# Reading a Nanobody Interface, One Swap at a Time

## The target and its site

Our target was a helix-turn-helix transcriptional regulator from Streptomyces, a member of a broad class of DNA-binding proteins. The binder was a nanobody, which reaches its target mainly through three loops, CDR1 to CDR3.

Target sequence: MRNLRVRLPQQDDADPEREMSYDIAQQVFEERTALGLTQGELAERSGTKQPAISGIESAKKLPTLGLLLRIAAALDRRLVIRFEKIKDSE

Starting nanobody sequence: EVKLVESGGGLVQPGGSLRLSCAASGSVSSLRVMGWYRQTPGKQRDLVADILFSGVTIYGDSVKGRFTISRDNTKNTVYLQMNSLKPEDTAVYYCYGREIFSERYWGQGTQVTVSS

The site combined helix residues, including the target's Arg18, Glu19, Tyr22, Asp23, Gln26, Gln27, Phe29 and Glu30, with loop residues such as Arg5, Arg7, Asp12 and Asp13. It therefore offered an aromatic ring, polar side chains and charges of both signs.

In the starting model, the binder's CDR1 placed Arg32 by Glu30 and Val33 on Tyr22. CDR2 brought Asp50, Leu52 and Ile58 to Tyr22, and Ser54 to Gln26 and Phe29. In CDR3, Arg98 paired with Glu19 and Asp23, Ile100 packed between Asp23 and the two glutamines, and Phe101 lay among Arg5, Val6, Arg7 and Gln27.

Every structure and every outcome here was computed; none was measured. Each variant was compared with the parent, the best design so far, and replaced it only if predicted to bind better.

## CDR2 over Tyr22, Gln26 and Phe29

The first variant carried Ser54→Pro in CDR2. Its predicted binding was far weaker. In the parent, Ser54 hydrogen-bonded to the target's Gln26 and packed against Phe29. The proline variant gave no reliable pose, so its new contacts can't be read. One likely factor is the loss of serine's small hydroxyl group.

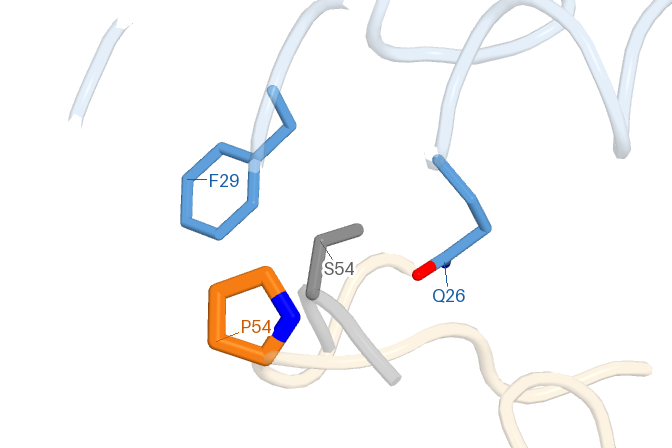
Ser54→Pro beside the target's Gln26 and Phe29, with the old side chain in gray, the new one orange and the target's residues blue. In every panel, a dashed line is a polar contact in that particular model; the text counts only contacts that most of the models share.

Next came Leu52→Phe, also in CDR2. It was predicted to be strongly deleterious. Leu52 had packed against Tyr22 and Gln26, and with phenylalanine the model no longer settled on a trustworthy arrangement. Perhaps the larger aromatic side chain was too bulky for this spot.

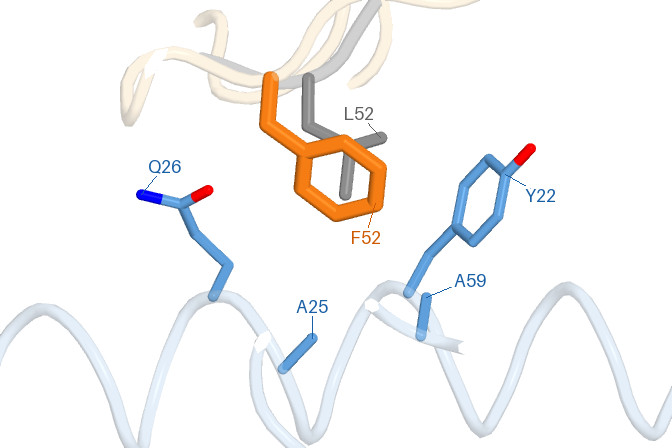
Leu52→Phe near the target's Tyr22, Ala25, Gln26 and Ala59.

## CDR3 beside the target's acidic residues

Moving to CDR3, the next variant had Arg104→Lys. This swap was predicted to be beneficial, by a plain margin, and the variant became the new parent. Arg104 had made only marginal contact with Asp12, Ala14 and Glu19, whereas Lys104 formed salt bridges with Asp13 and Glu19. Both side chains are positive, so charge alone doesn't separate them; the better-placed lysine probably helped.

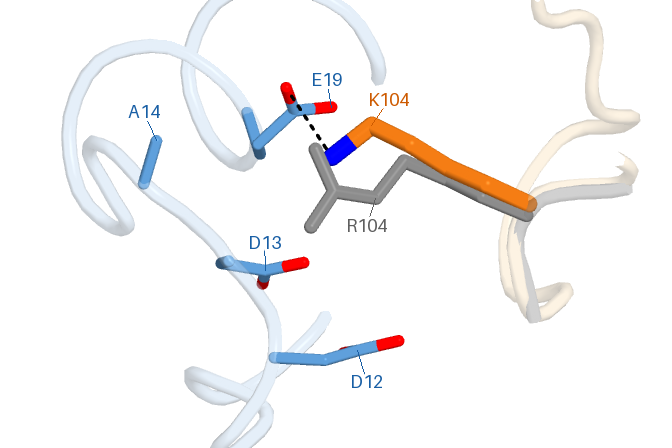
Arg104→Lys near the target's Asp12, Asp13, Ala14 and Glu19.

Two swaps then came together: Val56→Thr in CDR2 plus Ser102→Gly in CDR3. Predicted affinity was lower, clearly though not drastically. Thr56 still packed on Ser58 and added a hydrogen bond to the backbone of Glu57. Gly102 gave up a slight contact with Arg7, and elsewhere Phe101 lost its packing on Gln27. That loss may have contributed, but the pair can't be separated, so neither swap can be blamed alone.

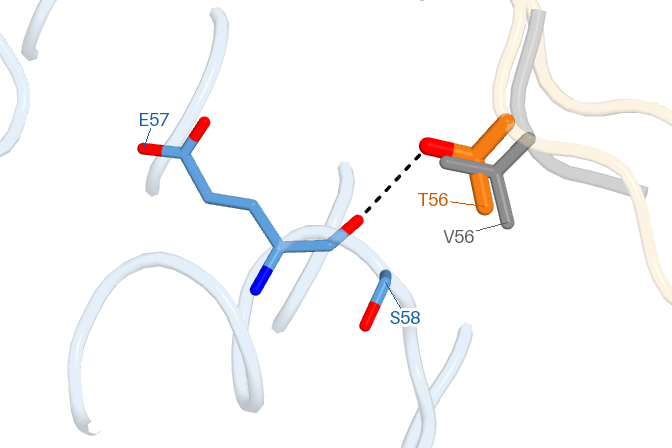
Val56→Thr, one of the two swaps, beside the target's Glu57 and Ser58.

Back at position 104, the following variant tested Lys104→Leu. It was expected to reduce affinity severely. The lysine's salt bridges to Asp13 and Glu19 were the contacts at stake, and the leucine variant yielded no dependable pose. Leucine carries no charge to answer those acids, which probably mattered.

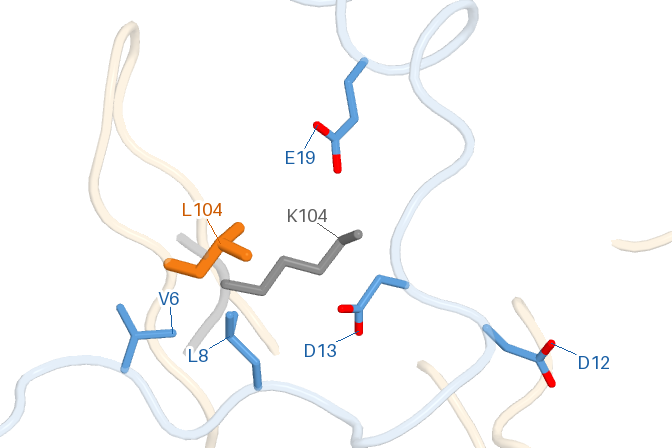
Lys104→Leu near the target's Val6, Leu8, Asp12, Asp13 and Glu19.

Ser102→Gln was tried next. It was predicted to be neutral, and the parent stayed. Ser102 had only grazed Arg7, and Gln102 made no lasting contact with the target. Nearby, Phe101 gained a backbone hydrogen bond to Asp23 while Tyr37 lost its packing on Ala14. With so little contact at stake, a small effect seems reasonable.

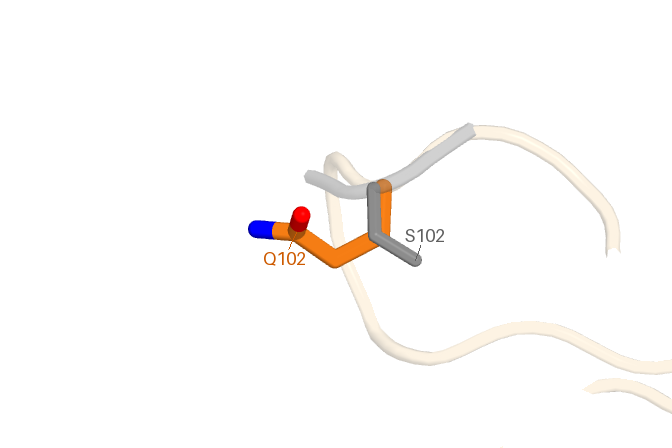
Ser102→Gln, with no target residue close enough to be drawn.

Its neighbor supplied another variant, Glu103→Asp. This swap, too, was predicted to be harmless, with no real gain or loss. Glu103 had lain at the edge of contact with Gln10, and the shorter Asp103 had no stable contact at all. The model also lost Lys104's salt bridge to Asp13, yet the prediction hardly moved; the contacts don't explain why.

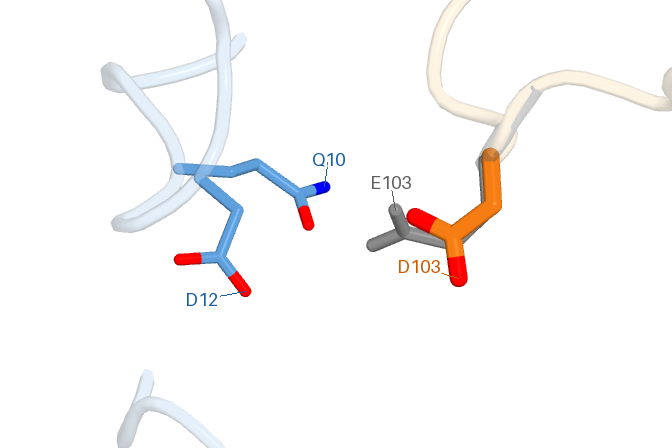
Glu103→Asp near the target's Gln10 and Asp12.

## CDR1 and the far end of the helix

In CDR1, the variant was Arg32→His. Predicted binding was much weaker. Arg32 had packed on Gln26 and Glu30 and formed a salt bridge with Glu30. His32 instead packed on Tyr22 and Gln26, with hydrogen bonds to Asp23 and to the backbone of Tyr22. These new bonds didn't rescue the prediction, perhaps because histidine, smaller and usually uncharged, gave up the pairing with Glu30.

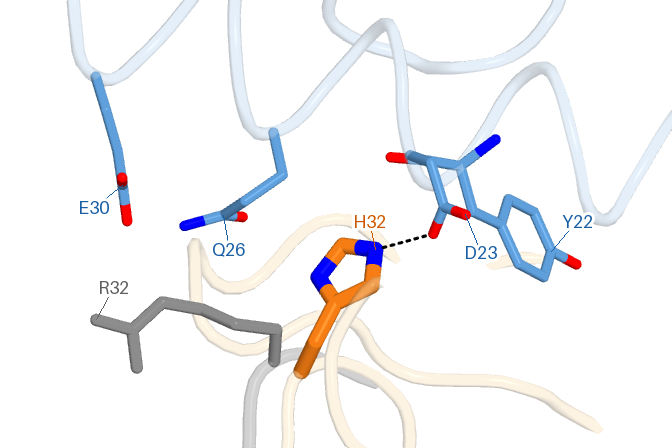
Arg32→His near the target's Tyr22, Asp23, Gln26 and Glu30.

## CDR2 and CDR3 along the central helix

Another double variant joined Phe53→Gln in CDR2 with Ile100→Leu in CDR3. Together they were expected to enhance affinity, again by a plain margin, and this variant became the parent. Phe53 had barely met Gln26; Gln53 sat equally lightly near Gln26 and Glu30. Leu100 kept isoleucine's packing on Asp23, Gln26 and Gln27. The contacts don't account for the gain, and the credit can't be divided between the two.

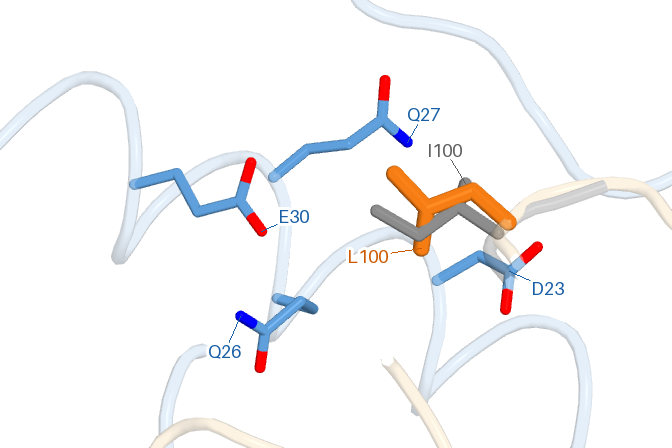
Ile100→Leu, one of the two swaps, near the target's Asp23, Gln26, Gln27 and Glu30.

Arg98→Tyr, in CDR3, followed. It was predicted to be very harmful. Arg98 had formed salt bridges with Glu19 and Asp23 and a hydrogen bond to the backbone of Glu19, despite lying close to the like-charged Arg7. Tyr98 kept only packing and a hydrogen bond at Glu19, and the whole pose shifted. The loss of positive charge beside two acids is a plausible cause.

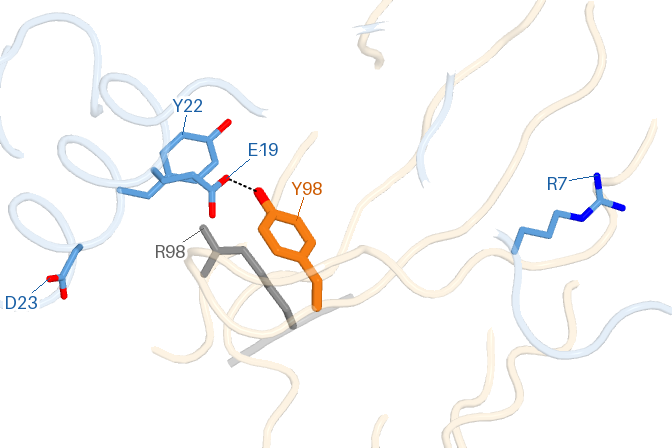
Arg98→Tyr near the target's Arg7, Glu19, Tyr22 and Asp23.

The next variant paired Asp50→Ile with Leu52→His, both in CDR2. Predicted affinity was far lower. Asp50 had hydrogen-bonded to Tyr22 and packed on it, and Leu52 had packed on the same ring. No convincing pose emerged for the pair. Polarity was in effect reversed at both positions, which may have suited Tyr22 poorly, but the swaps' separate effects are unknown.

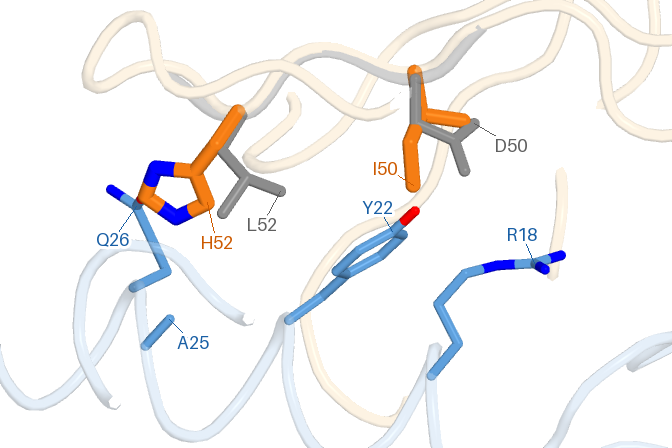
Leu52→His and Asp50→Ile, laid onto the earlier design's pose, near the target's Arg18, Tyr22, Ala25 and Gln26.

## CDR3 against the target's loops

Further along CDR3, the variant was Phe101→Asp. Predicted binding was plainly stronger, and this design became the parent. Phe101 had packed on Arg5, Arg7 and Gln27. Asp101 formed salt bridges with Arg5 and Arg82, still packed on Arg7, and hydrogen-bonded to the backbone of Leu8. Its own backbone kept the hydrogen bond to Asp23. A negative side chain among arginines probably explains much of the gain.

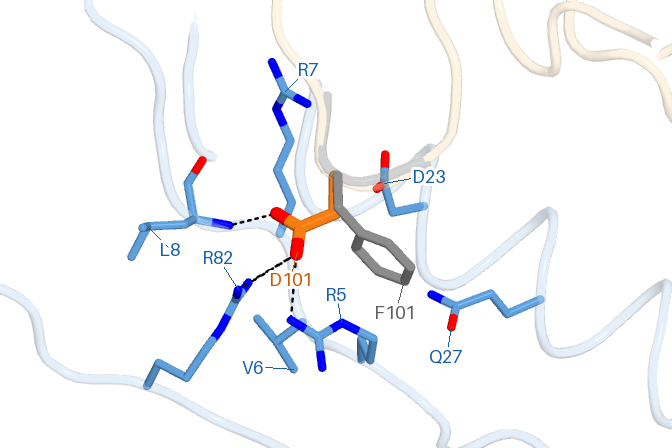
Phe101→Asp among the target's Arg5, Val6, Arg7, Leu8, Asp23, Gln27 and Arg82.

## CDR1 and CDR3 around Tyr22 and Asp23

Val33→Thr returned the work to CDR1. It was predicted to be strongly deleterious. Val33 had packed on Tyr22; Thr33 did so too and even gained a hydrogen bond to Gln26. Yet the pose shifted, and Ser54 lost its backbone hydrogen bond to Gln26. The two side chains are similar in size, so threonine's added polarity may have been the problem.

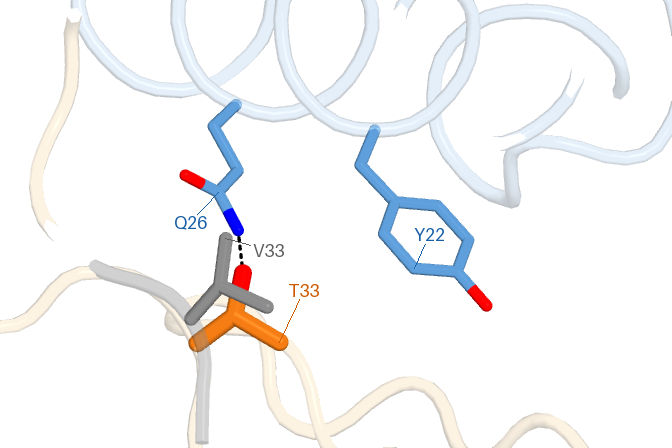
Val33→Thr beside the target's Tyr22 and Gln26.

In CDR3, Leu100→Tyr was next. Predicted affinity fell sharply. Leu100 had packed on Asp23, Gln26 and Gln27, and the tyrosine variant produced no pose worth trusting. Tyrosine's greater bulk is a possible reason.

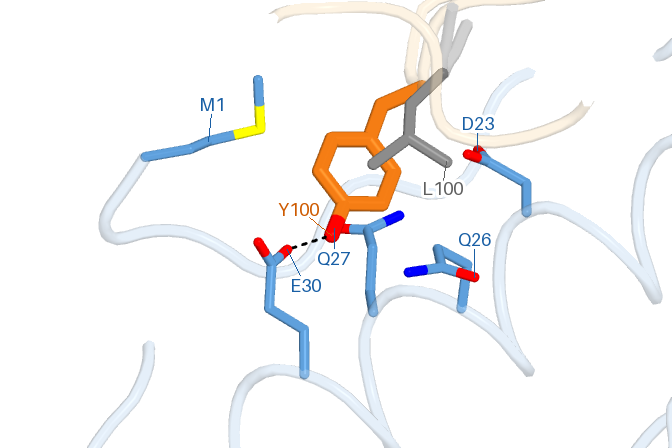
Leu100→Tyr near the target's Met1, Asp23, Gln26, Gln27 and Glu30.

Position 98 came up again with Arg98→Lys. The swap was expected to reduce affinity severely. Arginine's salt bridges to Glu19 and Asp23 were again at stake, and the model found no secure placement for the lysine variant. Since lysine is also positive, charge by itself was evidently not enough in the prediction; arginine's larger, different head group may matter.

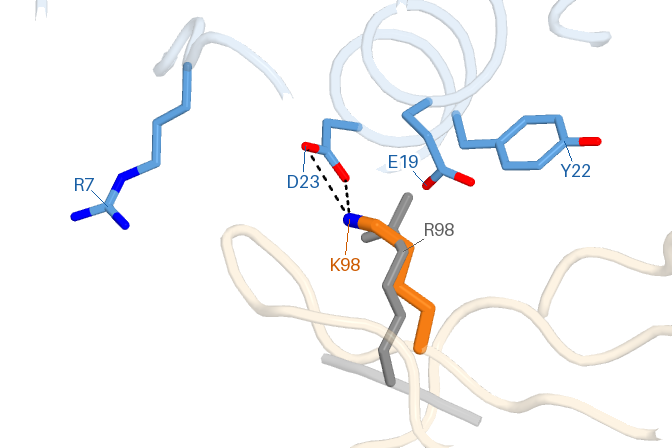
Arg98→Lys near the target's Arg7, Glu19, Tyr22 and Asp23.

## CDR2 and CDR3 on either side of Glu19

Asp50→Asn isolated one CDR2 position. It was predicted to be highly harmful. Asp50 had packed on and hydrogen-bonded to Tyr22, though it also lay near the like-charged Glu19. Asparagine is nearly the same size but neutral, and its variant gave no firm pose. That points to a need for the negative charge, though the listed contacts don't show why.

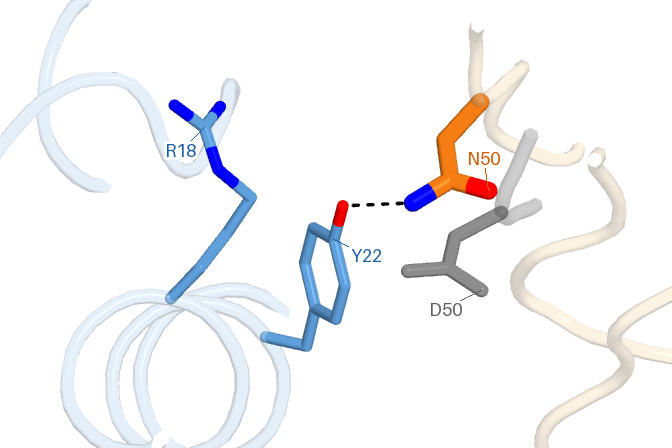
Asp50→Asn near the target's Arg18 and Tyr22.

Lys104→Leu was then repeated on the newer parent. Predicted binding was again far weaker. Here Lys104 had salt bridges to Asp12, Asp13 and Glu19, despite the nearby Arg7, and once more the leucine variant lacked a credible pose. The loss of charge remains the simplest explanation.

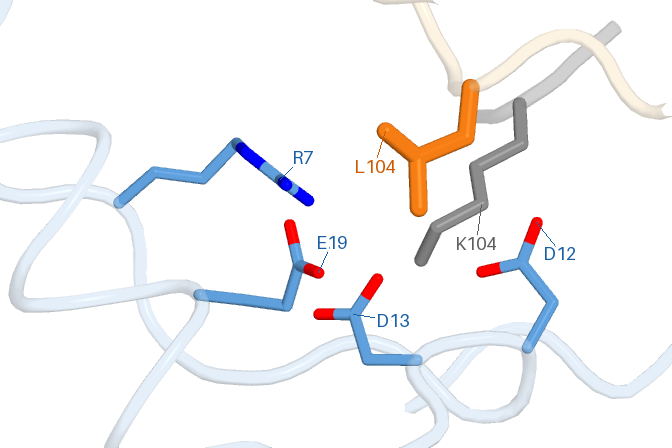
Lys104→Leu, on the newer parent, near the target's Arg7, Asp12, Asp13 and Glu19.

Another variant combined Asp50→Ser with Arg98→Pro. The pair was predicted to be severely deleterious. It removed a negative side chain at Tyr22 and a positive one at Glu19 and Asp23, and no sound pose resulted. Losing both charges may have hurt, but this variant can't apportion the damage.

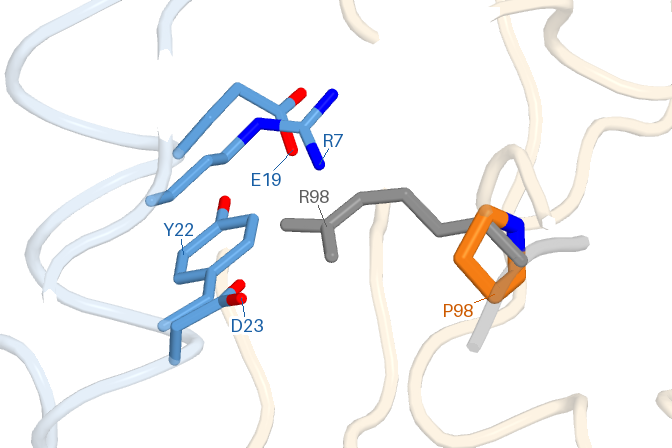
Arg98→Pro, one of the two swaps, laid onto the earlier design's pose near the target's Arg7, Glu19, Tyr22 and Asp23.

Ser54→Gly revisited CDR2. Predicted affinity was much lower. In this parent, Ser54 packed on Phe29 and used its backbone to hydrogen-bond to Gln26. Gly54 lost that bond and only skimmed Phe29. The missing side chain probably cost the Phe29 contact.

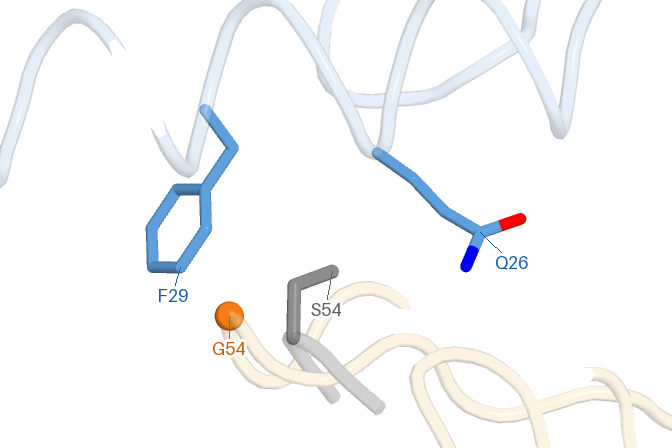
Ser54→Gly beside the target's Gln26 and Phe29.

## The whole interface

The best design overall was the parent set by Phe101→Asp. It carried Arg104→Lys, Phe53→Gln, Ile100→Leu and Phe101→Asp, and its predicted binding was far stronger than the starting nanobody's.

Best design sequence: EVKLVESGGGLVQPGGSLRLSCAASGSVSSLRVMGWYRQTPGKQRDLVADILQSGVTIYGDSVKGRFTISRDNTKNTVYLQMNSLKPEDTAVYYCYGRELDSEKYWGQGTQVTVSS

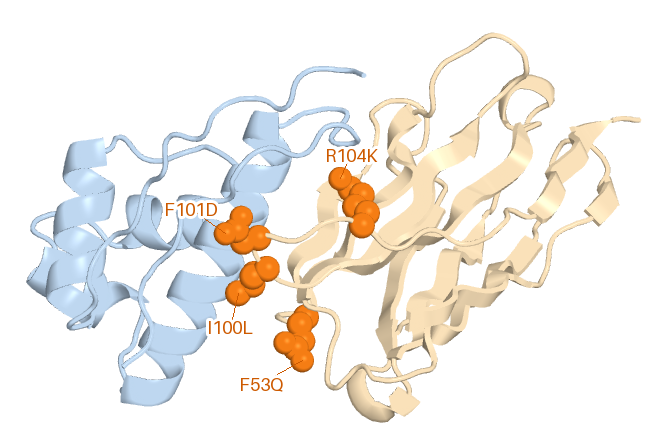
The whole final complex, with the target pale blue, the binder pale orange and the side chains that differ from the start shown as orange spheres.

## What this target wants from a binder

The predictions favor matching charge to each part of the site. By the target's acidic residues, they favored lysine at binder position 104, over arginine modestly and over leucine strongly, and arginine at 98, where neither tyrosine nor lysine could stand in. Arg32, facing Glu30, was not replaceable by histidine. Among the target's arginines, aspartate at 101 was preferred to phenylalanine.

Around Tyr22, the predictions favored Val33, Leu52 and Asp50: a compact nonpolar side chain at the first two, a negative one at the third. Threonine at 33, phenylalanine at 52 and asparagine at 50 each did badly alone. Near Phe29, small Ser54 was preferred to both proline and glycine.

At 100, leucine served well and tyrosine did not, but leucine's edge over isoleucine is unproven because Phe53→Gln came with it. Positions 102 and 103 seemed tolerant of glutamine and aspartate, respectively. The harm from Val56→Thr plus Ser102→Gly remains unassigned.

The main things to avoid, as the predictions have it, are neutral replacements at the charged positions and extra bulk at 52 or 100. A new hydrogen bond was no guarantee either: His32 and Thr33 both gained one, and both were predicted to bind far more weakly.